# Side-chain changes in a minibinder for bacterial amidophosphoribosyltransferase

Target amidophosphoribosyltransferase: MENKPWFTSARAAVAYDGVILDAIHQFKYGRNITTGAALARLLSGFDFEDLEWGIFDAIVPVPLHIKRLRERGFNQSLILARALGKKHGVPVDFSLLKRSKLTLTQTGLDKNERGKNISGAFIASLPEKIQGRNLILVDDVYTTGATIDECAKTLVQAGAKRVAAVTLARVL

Starting minibinder, 83 residues: SKVKYGPLSQKNFIWALQEAIKQVRKKIKYIKKTSSKKEKIYGQLYVKKLLRLMRQVYYQKKNLKGNKKIKSLLIELEKAVNA

The binder's N-terminal loop ran along the target strand at A10–A12 and past target G45–D47. Binder helix 1 lay against the target helix spanning T34–L42, while helix 2 crossed a largely nonpolar surface including target V14, A23, F27 and L42.

All structures and outcomes here were predicted computationally, and binding was never measured. Each variant made one change to the parent sequence, meaning the best binder up to that point.

## The two helices

With K to V at position 49, the modelled interface deteriorated. This helix 2 lysine had rested against target A23, and the variant could not be placed reliably. Valine's shorter reach or poorer fit in helices may have contributed.

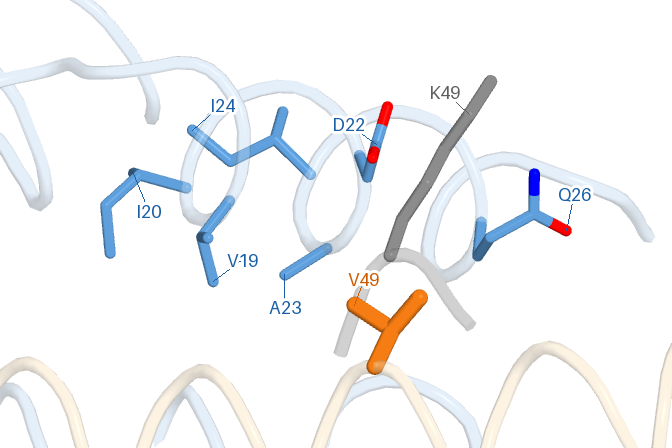
K to V at position 49 near target D22, A23 and I24, with the old side chain gray, the new one orange and target residues blue. Each close-up shows one of several predicted models, with close polar atoms joined by dashes; some don't hold up in repeat predictions, and the text doesn't count them.

L to V at position 45 sent computed binding down. The leucine, also in helix 2, had no consistent target contact, and the variant's placement was uncertain, so contacts did not explain the loss.

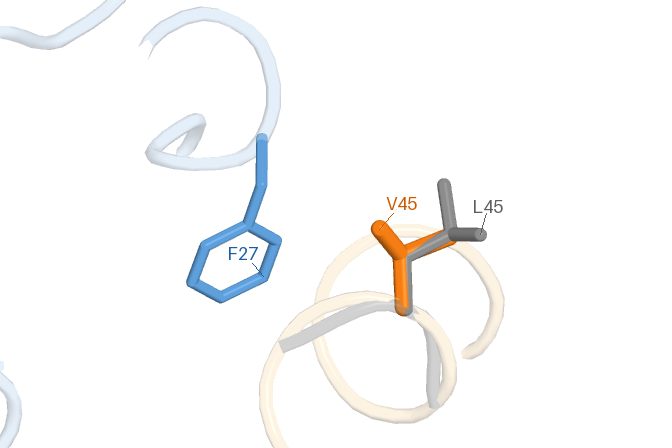
L to V at position 45, overlaid on the parent's pose, near target F27.

After W to E at position 15, the modelled interface improved. The helix 1 tryptophan had leaned on target R41, whereas glutamate formed a salt bridge with it. Opposite charge probably suited that arginine better than an aromatic ring did, and this variant became the parent sequence.

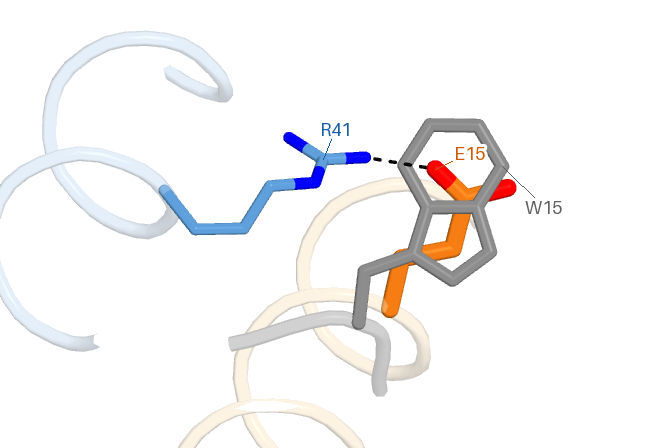
W to E at position 15, beside target R41.

## The N-terminal loop and the end of helix 2

Y to I at position 5 lowered computed binding sharply. The loop tyrosine had spanned target A12, V14, A15 and R170, and no dependable binding mode remained. A small branched side chain probably could not cover both the nonpolar residues and the arginine.

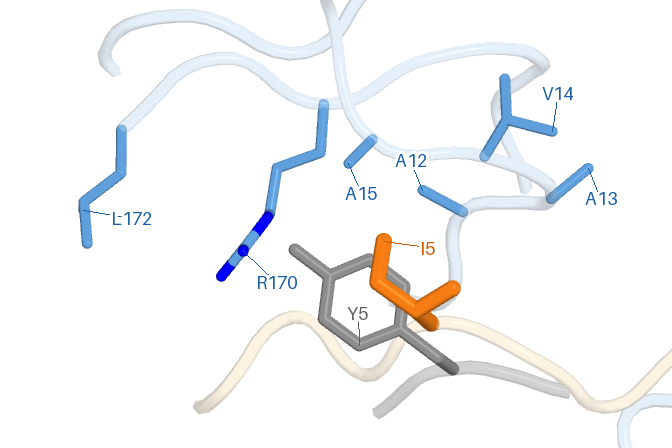
Y to I at position 5, among target A12, V14, A15 and R170.

With Y to Q at position 5, the modelled interface deteriorated, though less severely. Glutamine only grazed target A12–A15 and lost R170, suggesting a poor substitute for the ring's broad face. Elsewhere, binder L53 gained contact with target Y16, while binder L50 left target A38.

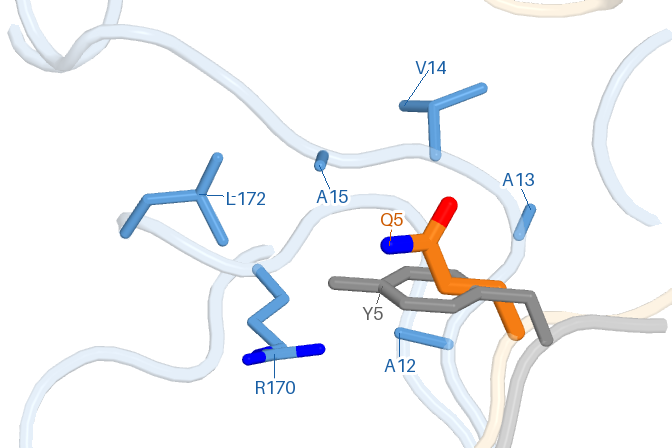
Y to Q at position 5, with target A12–A15 and R170.

Changing Q to P at position 60 caused a large drop in computed binding. This helix 2 glutamine had touched target A15 and hydrogen-bonded to its backbone, and the variant had no convincing placement. Proline cannot donate that bond and may also have distorted the helix.

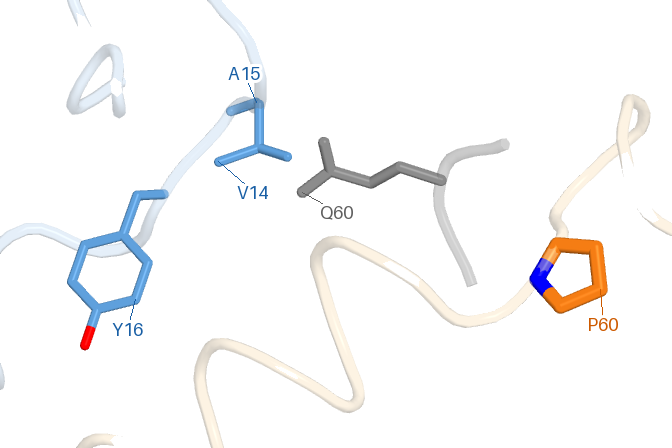
Q to P at position 60, overlaid on the parent's pose, near target V14, A15 and Y16.

V to D at position 3 made the modelled interface deteriorate badly. The loop valine had nestled among target A10, R11, A12, Y142 and R170, and with aspartate the binder's position became uncertain. Despite the nearby arginines, the site seemed to need nonpolar packing more than negative charge.

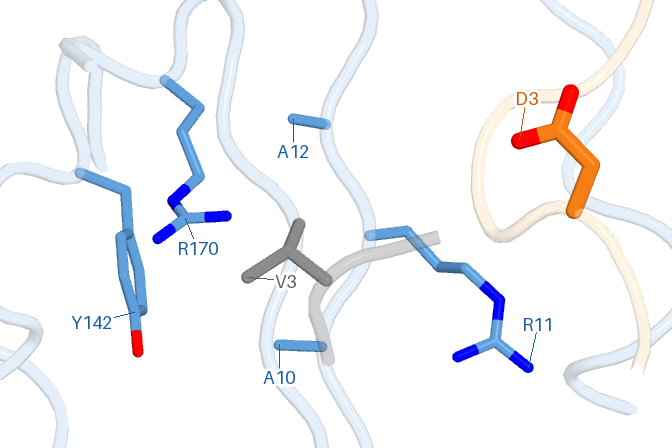
V to D at position 3, overlaid on the parent's pose, among target A10–A12, Y142 and R170.

After L to F at position 8, computed binding went down steeply. The loop leucine had fitted against target G45 and F46, and no reliable complex emerged with phenylalanine. The rigid ring may have been too bulky so close to the target backbone.

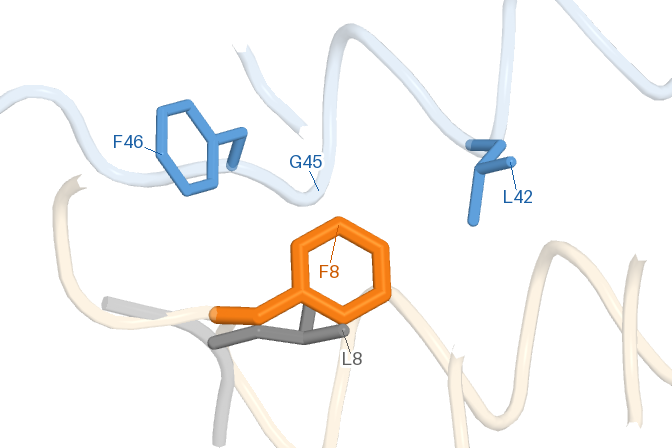
L to F at position 8, near target L42, G45 and F46.

With Y to L at position 5, the modelled interface deteriorated greatly. Tyrosine's contacts with the target strand and R170 gave way to an uncertain arrangement. Together with the isoleucine and glutamine results, this suggested that neither hydrophobicity nor polarity alone could replace tyrosine.

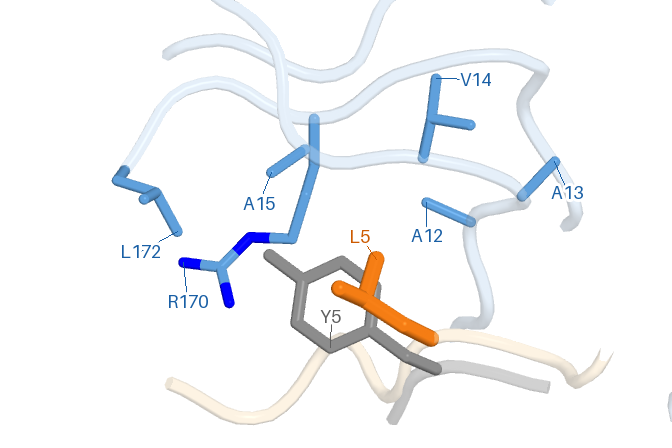
Y to L at position 5, beside target A12, V14, A15 and R170.

Q to F at position 60 reduced computed binding. Phenylalanine lost the hydrogen bond to target A15 and found no lasting partner, although binder E19 gained contact with target A37 and binder K49 formed a salt bridge with target D22. Both replacements at this position thus pointed to the value of glutamine's hydrogen bond.

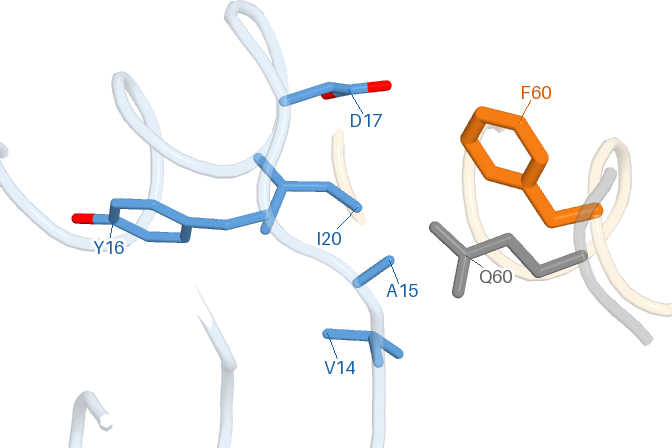
Q to F at position 60, near target V14–D17 and I20.

P to K at position 7 raised computed binding substantially. Lysine kept the loop's backbone hydrogen bond to target D47, while its side-chain contact moved from D47 to E49. Binder L53 also gained contact with target Y16. A flexible, positive side chain plausibly suited this acidic target loop, and the change joined E15 in the parent sequence.

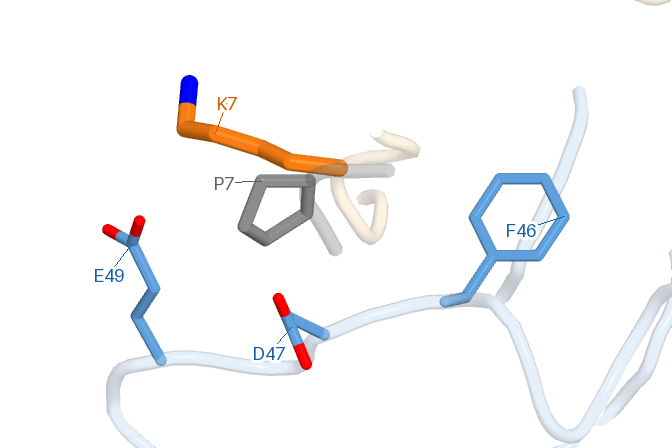
P to K at position 7, with target F46, D47 and E49.

With L to I at position 8, the modelled interface improved, and this change was carried forward too. Isoleucine retained the contacts with target G45 and F46, while binder E39 and Y42 picked up target Y29 and F27, respectively. Unlike phenylalanine, it altered shape without adding bulk and may have seated the binder better, though the local contacts did not show why.

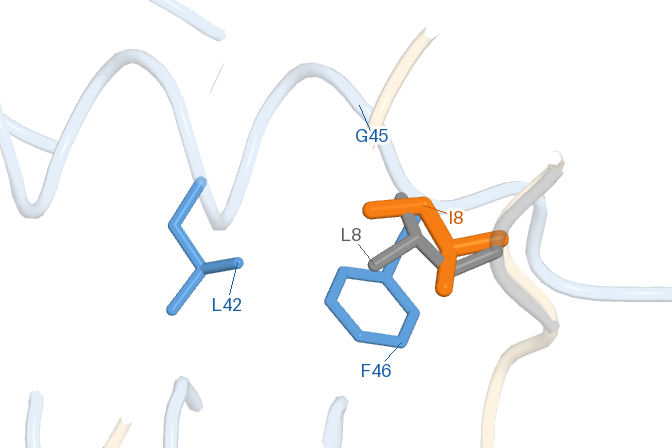
L to I at position 8, near target L42, G45 and F46.

## The helical faces around target T35 and A38

K to I at position 27 left computed binding about level. This helix 1 residue traded contact with target T35 for Y29, and binder E15 gained packing against target R41. The exchanges apparently balanced, and the parent sequence stayed as it was.

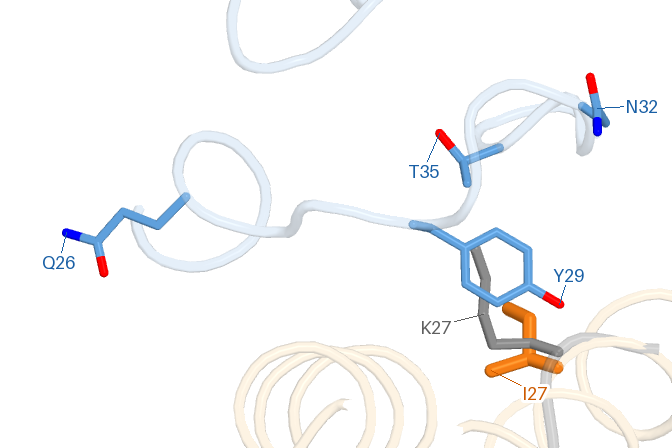
K to I at position 27, near target Y29, N32 and T35.

After Q to I at position 23, the modelled interface was about as good as before. Isoleucine kept this helix 1 position against target T34 and A38 and added A37. The extra nonpolar contact brought no evident benefit, and the change was not kept.

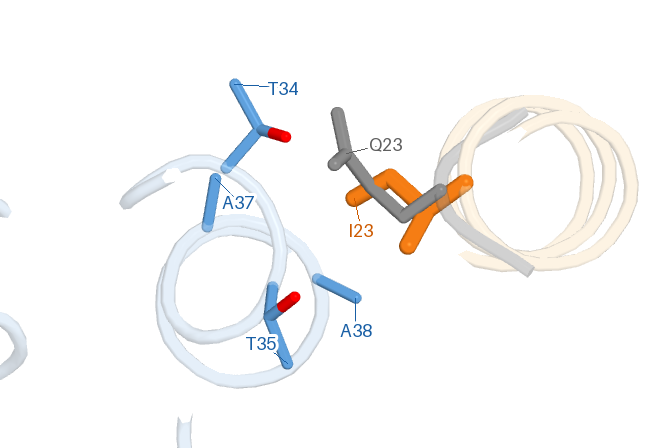
Q to I at position 23, facing target T34, T35, A37 and A38.

Y to S at position 46 made little difference to computed binding and was not adopted. The helix 2 tyrosine had touched target I24, Q26 and T35 and hydrogen-bonded to the T35 backbone. Serine made no persistent contact, and binder E39 lost target Y29. The contacts did not explain why so much could be given up.

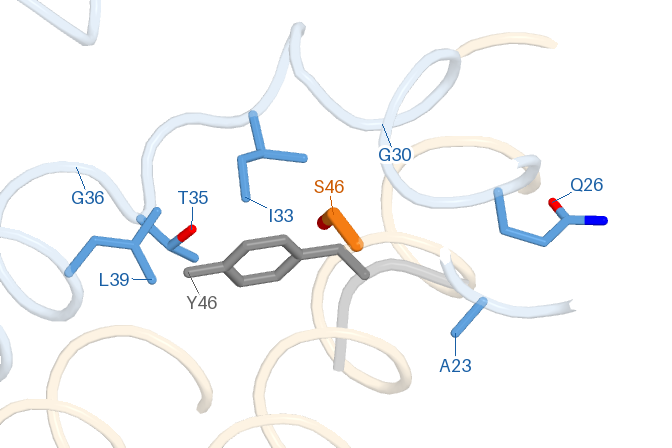
Y to S at position 46, near target A23, Q26 and T35.

With L to R at position 50, the modelled interface deteriorated. Both side chains reached target A38 from helix 2, but the binder shifted, perhaps to accommodate a long, charged group on a nonpolar surface. Binder V3, Y5 and F13 lost target A12, R170 and L42, respectively. New contacts from binder Y5 to target L172, and from binder K49 to target D22 and Q26, apparently did not compensate.

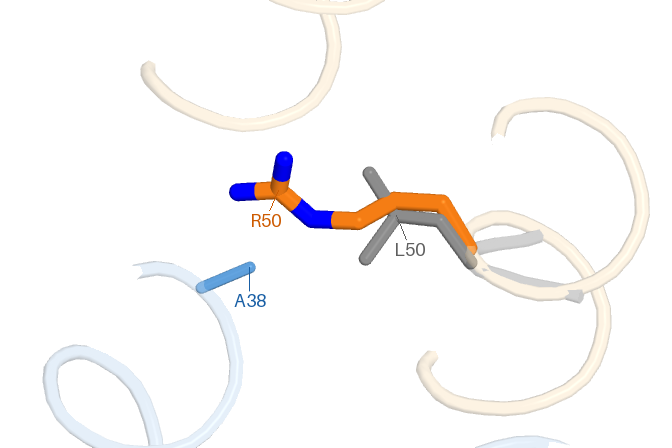
L to R at position 50 beside target A38, with the parent binder overlaid on the new pose.

## The N-terminal tip

S to K at position 1 left computed binding essentially unchanged. Serine had hydrogen-bonded to target Y142, whereas lysine only brushed target T8. That bond at the chain's end probably contributed little, and the parent sequence kept its serine.

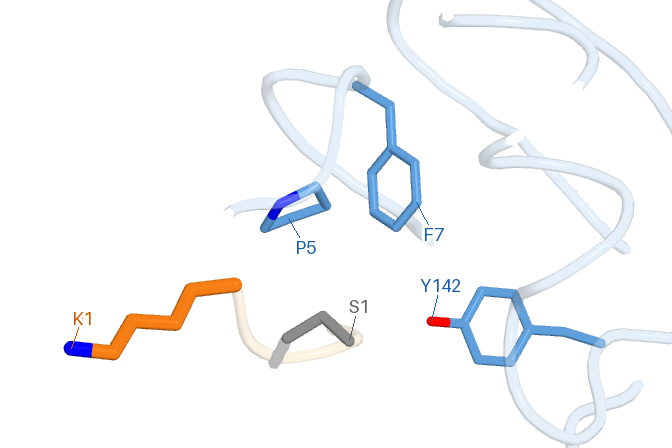
S to K at position 1, near target P5, F7 and Y142.

## The whole interface

The best design combined W to E at position 15, P to K at position 7 and L to I at position 8. Its computed binding was far above that of the start, and its interface was predicted with confidence.

Final sequence: SKVKYGKISQKNFIEALQEAIKQVRKKIKYIKKTSSKKEKIYGQLYVKKLLRLMRQVYYQKKNLKGNKKIKSLLIELEKAVNA

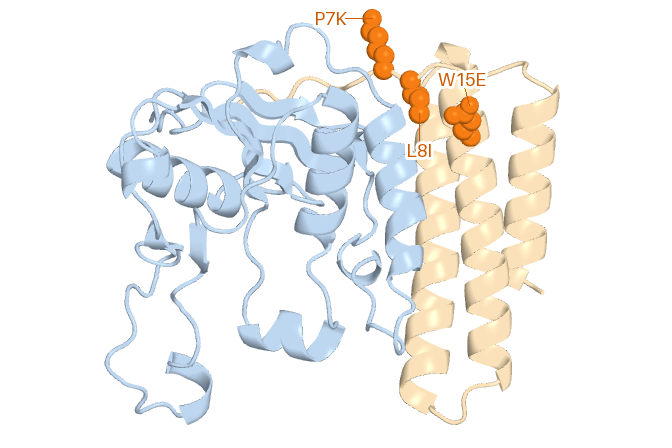
The final complex, with the target pale blue, the binder pale orange and side chains that differ from the start as orange spheres.

Against this target, the predictions favored a closely fitted N-terminal loop: nonpolar valine at binder position 3, tyrosine at 5 and isoleucine at 8. On helix 2, they preferred a hydrogen-bonding glutamine at 60 and leucine at 50.

They also favored complementary charges. Binder K7 formed a salt bridge with target E49 in the final model, and glutamate was preferred at 15 near target R41, although its bridge did not persist in that model. Binder positions 1, 23, 27 and 46 each tolerated the one replacement tried.

The changes to avoid in the binder, by these predictions, were aspartate at 3, loss of the ring at 5, aromatic bulk at 8, valine at 45 or 49, arginine at 50, and side chains at 60 that cannot hydrogen-bond to the target backbone.